Student: The target is a DNA-binding MarR family transcriptional regulator from Microbacterium: MIDALRVLDGVMRLADLVQRDMAEPFAGTSLTMSRAALLWVLHSTGPSTQQALATALDVTPRNITGLVDGLEASGHVARAPHPIDRRATLVTLTDLGSEVMQQMVAQREHMADDLVAELTPAEREALSAGLEKLADRYETMLAAREGKGSP

The starting nanobody, numbered sequentially along its chain, is: EVQLLESGGGLVQPGGSLRLSCAASGRVDILIRVGWFRQAPGKGREFVATINLDDGYTYYGDSVKGRFTISRDNSKNTAYLQMNSLRAEDTAVYYCAAIDKRRKVRYFGDVFSYWGQGTQVTVSS

Modelled complex:
């Protein structure tokens, strides 16, 4: 019989394991995770301002600048003038950044298949639906603590 | 919280044009970017175009650049996809998607928070 604490502990354990595994290729910690997330946003949406990236990643303007500087230095992103607002700068994926993201997408698909290999189709569906409900619930709880409703 | 409704799909001849609409309702004030994606039978979902709701910046997938134009009318909470010079390979279900500024992305997570049910575009060859 599953109780609420077992569910919470299971989610936290799995999240910790996945986060550790995702960080390994970059030999870092949270910065490796944040680099991957930044590249993923650019891969998913195209060029973005540093402000939009900071909002999407929930990091400070100083933190996002450091992430972009590091990724620019490693050749994965580039800064370009904003074509509409010349005071703004766009961050874009380079060809190298796009190749890395394609490789990471393939690795993610392989890992996902391996992770669920021992689950039946019914177990996969129930787990996916349950996790989605928990995530939606948690987002509501976080919004309530922030006092949301009026920016 | 947000609902997206696509319209404007249909059957069109190669070389023809079609205009898709994506009307947003609900808490539209939390949206920062709208995009179009498409999925042909037996294929994965493909990025088509996005537009920033604040500054109007647009970005296009390579397969549609020069032929498709995304725009928005913030007073109607509606984004548009003008599709010109249509080809058979453009046949797909087209989905509108939007980004909630409150949802945070760590990595590999779903960046688009809201999705429409899709509208069929068929280009007869």
């Amino acid at each position: 019989m599953i109780d609420a604490l077992r569910v919470l502990d299971g989610v936290m354990r799995l999240a910790d394991l996945v986060q550790r595994d995702m960080a390994e290729p970059f030999a870092g910690t949270s910065l490796t995770m944040s680099r991957a997330a930044l590249l993923w946003v650019l891969h998913s949406t195209g060029p973005s301002t540093q402000q939009a990236l900071a909002t999407a990643l929930d990091v400070t303007p100083r933190n996002i600048t450091g992430l972009v500087d590091g990724l620019e230095a490693s050749g994965h992103v580039a800064r370009a003038p904003h074509p509409i607002d010349r005071r703004a700068t766009l961050v874009t994926l380079t060809d190298l950044g796009s190749e890395v993201m394609q490789q990471m997408v393939a690795q993610r698909e392989h890992m996902a298949d391996d992770l669920v290999a021992e689950l039946t189709p019914a177990e996969r569906e129930a787990l996916s639906a349950g996790l989605e409900k928990l995530a939606d619930r948690y987002e509501t709880m976080l919004a309530a603590r922030e006092g949301k409703g009026s920016p | 919280e947000v609902q997206l409704l696509e319209s404007g799909g249909g059957l069109v001849q190669p070389g023809g044009s079609l205009r898709l609409s994506c009307a947003a309702s609900g808490r539209v004030d939390i949206l920062i970017r709208v995009g179009w994606f498409r999925q042909a039978p037996g294929k994965g979902r493909e990025f088509v175009a996005t537009i920033n709701l604040d500054d109007g910046y647009t970005y296009y997938g390579d397969s549609v650049k020069g032929r498709f134009t995304i725009s928005r009318d913030n007073s109607k909470n509606t984004a548009y996809l003008q599709m010109n010079s249509l080809r058979a390979e453009d046949t797909a279900v087209y989905y509108c998607a939007a980004i909630d500024k409150r949802r945070k992305v760590r990595y590999f997570g779903d960046v688009f928070s809201y999705w429409g049910q899709g509208t069929q575009v068929t280009v007869s060859s």

Tutor: Every structure and outcome here is a computed prediction, with no laboratory measurement behind it.

Student: The first step is D55L, in the binder's CDR2. What happens?

Tutor: Predicted affinity decreases sharply. D55 hydrogen-bonds to the target's H82 and rests against it, whereas the leucine variant cannot be placed reliably. Leucine is similar in size but its side chain cannot hydrogen-bond, so that polar link probably matters.

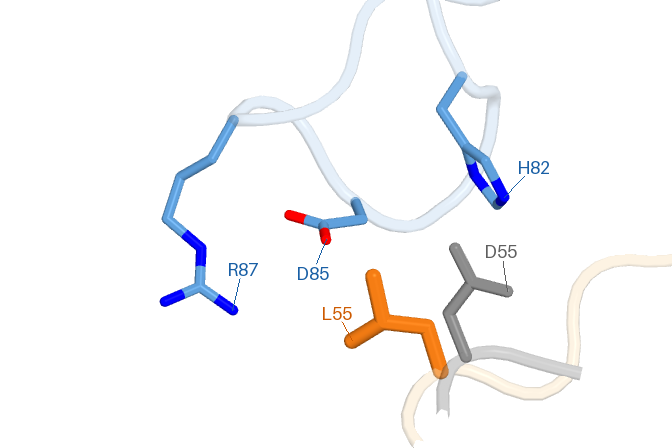
D55L beside target H82, D85 and R87, with the old side chain gray, the new one orange and target residues blue. In every panel, a dashed line is a polar contact in that particular model; the text goes by what most predictions agree on, which may be fewer bonds.

Student: What about K101E, in CDR3?

Tutor: Predicted binding is essentially unchanged. Either side chain only grazes target T55, which may be why reversing the charge matters little. Elsewhere, binder F108 gains contacts with target M33, A37 and W40, while binder R103 loses its salt bridge to target E139. We keep the starting design as the baseline.

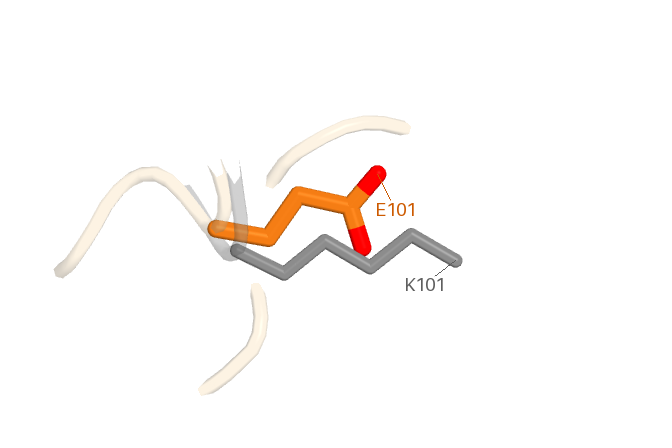
K101E, with no target residue near enough to draw.

Student: And Y57R, in CDR2?

Tutor: The modelled interaction gets much weaker. Y57 lies against the target's P47, H82, P83 and L90, and with arginine no dependable binding arrangement emerges. A flat aromatic ring likely suits this largely nonpolar patch better than a flexible, charged chain.

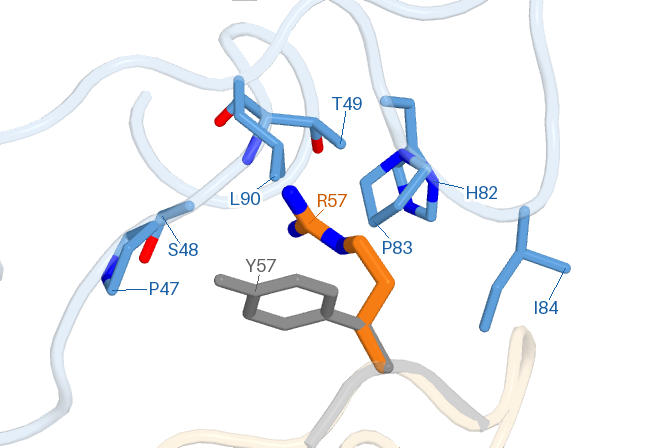
Y57R laid onto the earlier design's pose, near target P47, H82, P83 and L90.

Student: How does D55E fare?

Tutor: Predicted binding is reduced, though less than with leucine, and the variant's position on the target is uncertain. Glutamate keeps the charge but is a carbon longer. Together, the two edits suggest that the bond to target H82 needs both aspartate's chemistry and its short reach.

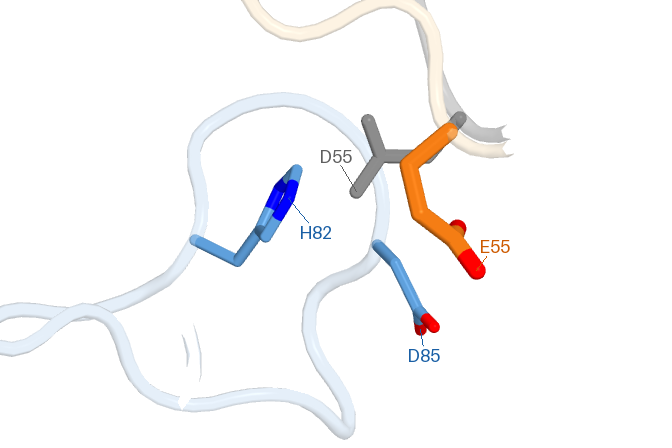
D55E laid onto the earlier design's pose, near target H82 and D85.

Student: What does T50K do in CDR2?

Tutor: It brings a large decrease in predicted affinity. T50 hydrogen-bonds to the backbone of target T45, while the lysine variant has no trustworthy fit. A long, charged chain may not be accommodated where a small hydroxyl-bearing one sits so close to the target.

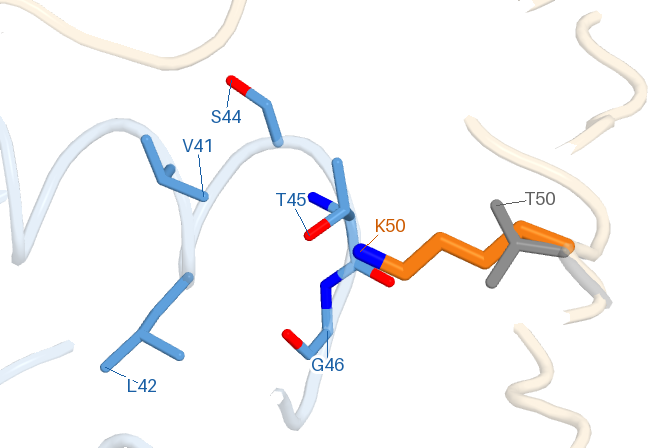
T50K laid onto the earlier design's pose, near target S44, T45 and G46.

Student: Next is V111A, in CDR3.

Tutor: Predicted binding is greatly reduced. V111 nestles against target S44, and with alanine the complex is no longer confidently predicted. Trimming the branched side chain may leave a gap or loosen the loop, though that modest contact hardly explains so large an effect.

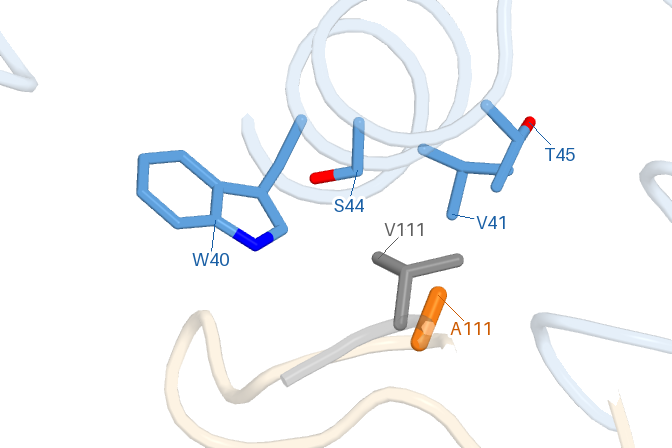
V111A near target W40, V41, S44 and T45.

Student: What comes of R33Y, in CDR1?

Tutor: Predicted affinity increases, and this becomes the baseline. Arginine touches target T45 and hydrogen-bonds to it and to S48. Tyrosine gives up the bond to T45 but still lies against it, keeps a bond to S48 and adds contact with A52. Binder I32, T50 and V105 also settle against target T55, T45 and A56, respectively. The ring seems to offer a snugger fit while its hydroxyl serves the polar need.

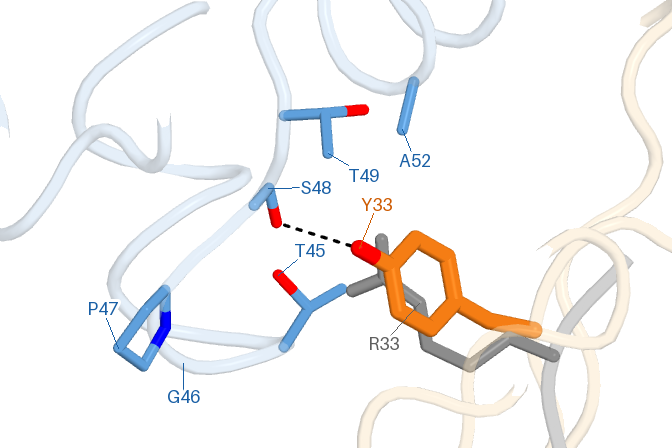
R33Y near target T45, S48 and A52.

Student: With Y33 in place, what about its neighbor, I32Y?

Tutor: The modelled interaction stays about as strong. Isoleucine touches target T55, and tyrosine reaches A52 as well, while binder Y107 loses contact with target A37. There appears to be room for a ring but no net benefit, so I32 stays.

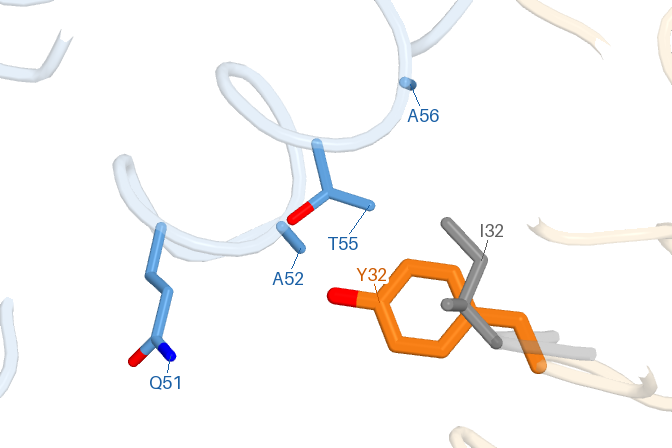
I32Y near target Q51, A52, T55 and A56.

Student: And I30S, also in CDR1?

Tutor: Predicted binding is improved, and S30 joins the baseline. Neither residue makes lasting contact with the target, though binder V105 now meets target L57. The contacts do not really explain the gain; a small polar residue might let the loop settle differently.

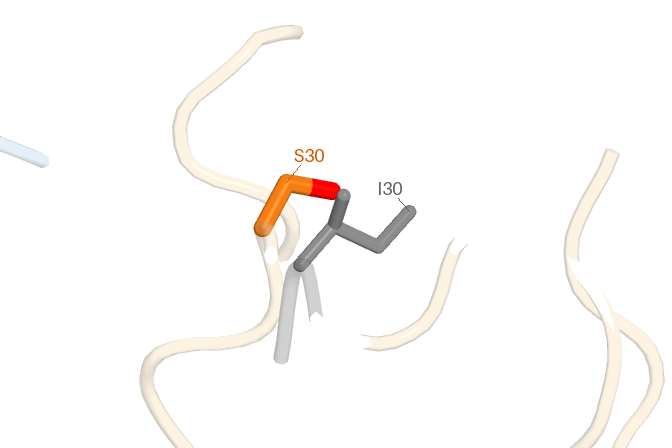
I30S, with no target residue within drawing range.

Student: How about Y57W?

Tutor: Predicted affinity decreases. Tryptophan keeps the contacts with target H82, P83 and L90 but loses P47, and a new contact between binder Y107 and target M22 does not make up for it. Given the arginine result too, this patch seems to favor a ring of tyrosine's size and shape. Y57 stays.

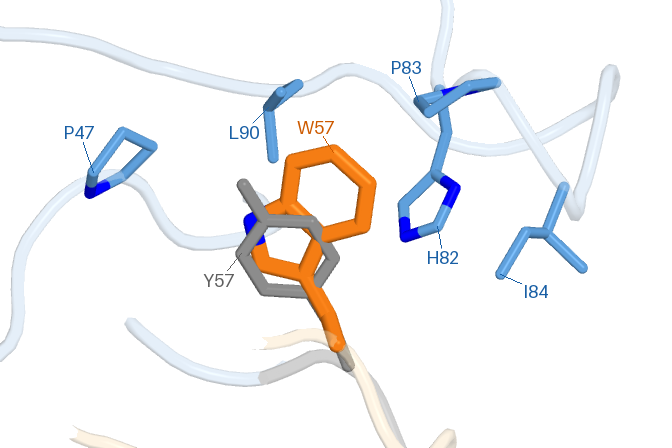
Y57W near target P47, H82, P83 and L90.

Student: What happens with R106Y, in CDR3?

Tutor: There is no real change in predicted binding. Arginine only brushes target A37, and tyrosine only brushes W40, although binder Y107 again picks up target M22. Position 106 probably contributes little directly, and the baseline keeps its arginine.

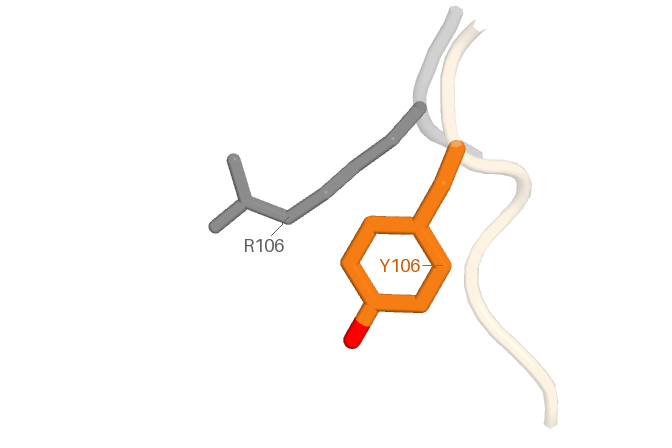
R106Y, with no target residue close enough to show.

Student: And R103K, in the same loop?

Tutor: Predicted affinity holds roughly level. In the baseline, R103 forms salt bridges with target D136 and E139. Lysine retains only the one to E139, and the contact between binder Y107 and target M22 appears here too. Either positive side chain seems adequate beside these acidic residues, so the edit is not carried forward.

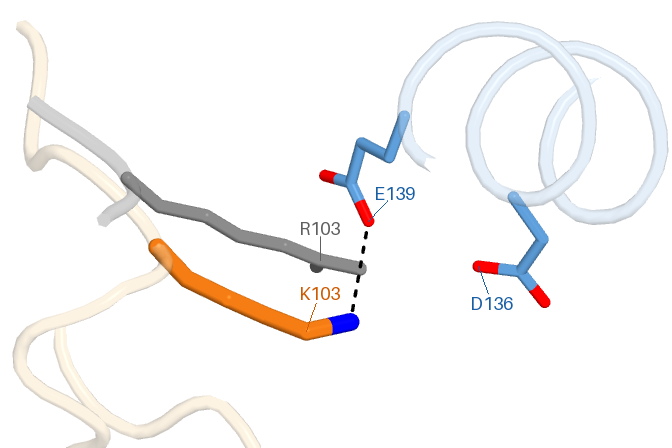
R103K beside target D136 and E139.

Student: What does T50Y give?

Tutor: A far weaker modelled interaction. By now T50 both rests on target T45 and hydrogen-bonds to its backbone, and the tyrosine variant finds no convincing placement. Tyrosine has a hydroxyl too, but at the end of a bulky ring. As with lysine, crowding is the likely cause.

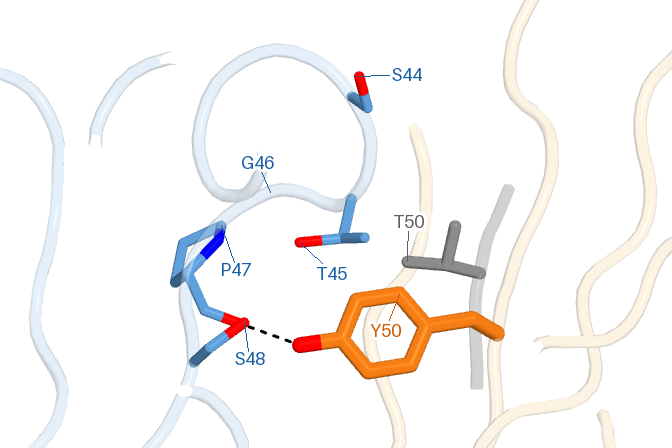
T50Y near target S44, T45, G46 and P47.

Student: How does Y33T compare with the baseline?

Tutor: Predicted binding is reduced. The tyrosine's contacts with target T45 and A52 and its hydrogen bond to S48 all disappear, and threonine makes no stable contact in their place. Binder Y107 and F112 gain target M22 and T45, respectively, without compensating. Arginine and tyrosine both reach S48, so threonine is probably too short. We keep Y33.

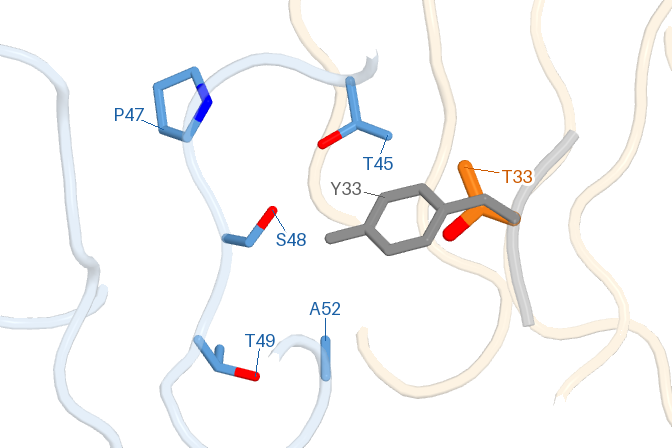
Y33T near target T45, S48 and A52.

Student: What about Y107F, in CDR3?

Tutor: The modelled interaction gets stronger, making this the new baseline. Tyrosine leans on target M33, whereas phenylalanine sits among F26, M33, A36, A37, W40 and M104. Binder F108 also gains target Q107, and binder F112 gains target T45. Burying an unpaired hydroxyl is costly, so removing it plausibly lets the ring sink into this hydrophobic pocket between helices.

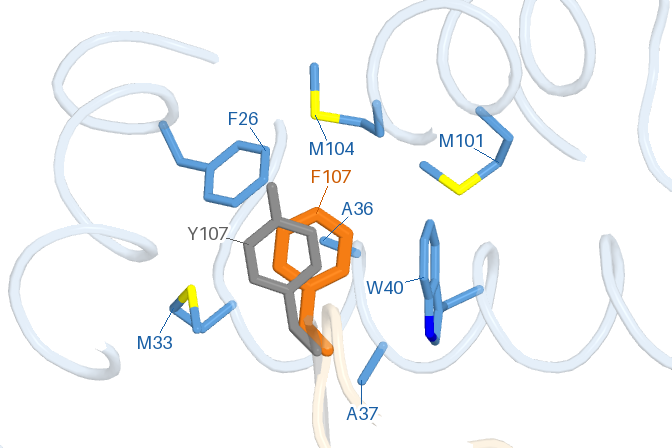
Y107F among target F26, M33, A36, A37, W40, M101 and M104.

Student: And I32K?

Tutor: Predicted affinity decreases steeply, so I32 remains. Isoleucine now lies against target T55 and A56, while the lysine variant's binding mode is unresolved. Since the larger tyrosine is tolerated in the earlier step, the likelier problem is placing a charge against this uncharged stretch of helix.

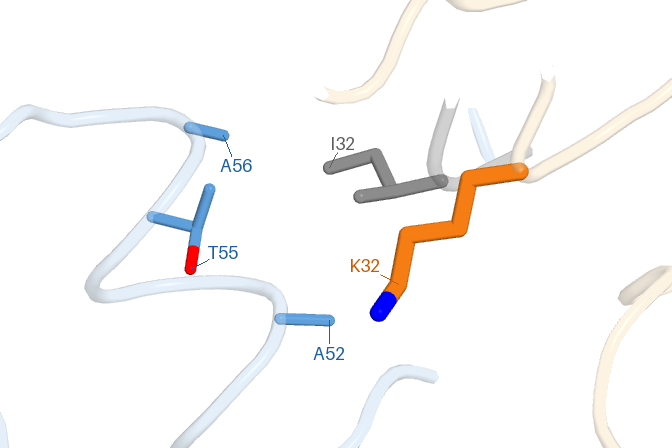
I32K near target A52, T55 and A56.

Student: Which design is best overall?

Tutor: The one carrying R33Y, I30S and Y107F. Its predicted binding is greatly improved over the start, although confidence in the modelled interface is only moderate. Its sequence is: EVQLLESGGGLVQPGGSLRLSCAASGRVDSLIYVGWFRQAPGKGREFVATINLDDGYTYYGDSVKGRFTISRDNSKNTAYLQMNSLRAEDTAVYYCAAIDKRRKVRFFGDVFSYWGQGTQVTVSS

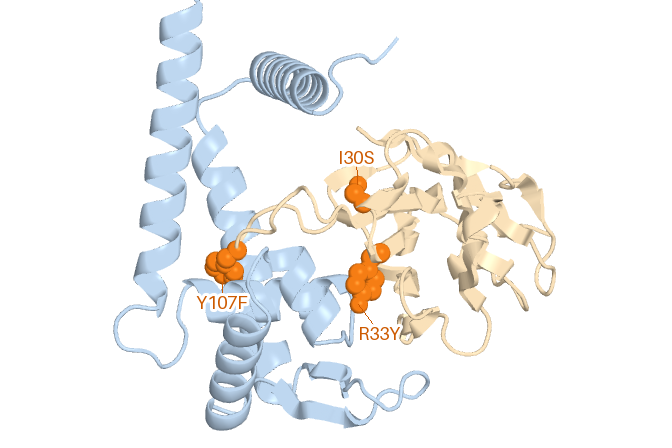
The final complex, with the target pale blue, the binder pale orange and the side chains that differ from the start as orange spheres.

Student: So what does this target want from a binder?

Tutor: In CDR3, the predictions favor nonpolar side chains against the target's helices: phenylalanine over tyrosine at 107, in the pocket lined by target F26, M33, W40 and M104, and valine over alanine at 111. Binder V105 and F108 also make broad contact, while G109 and D110 add polar links to target W40 and R108, but no step tests these positions. Either arginine or lysine at 103 pairs with target E139.

In CDR2, they favor keeping what is there: a small threonine at 50 against the backbone of target T45, a short aspartate at 55 for target H82, and tyrosine at 57 on the patch around target P47, P83 and L90. In CDR1, they favor tyrosine at 33, long enough to reach target S48, an uncharged side chain with nonpolar bulk at 32, and serine over isoleucine at 30, for unclear reasons. Binder positions 101 and 106 tolerate the edits tried.

The predictions argue against bulk at 50, a longer or nonpolar replacement at 55, a larger ring at 57, positive charge at 32 or 57, and shortening the side chain at 33 or 111.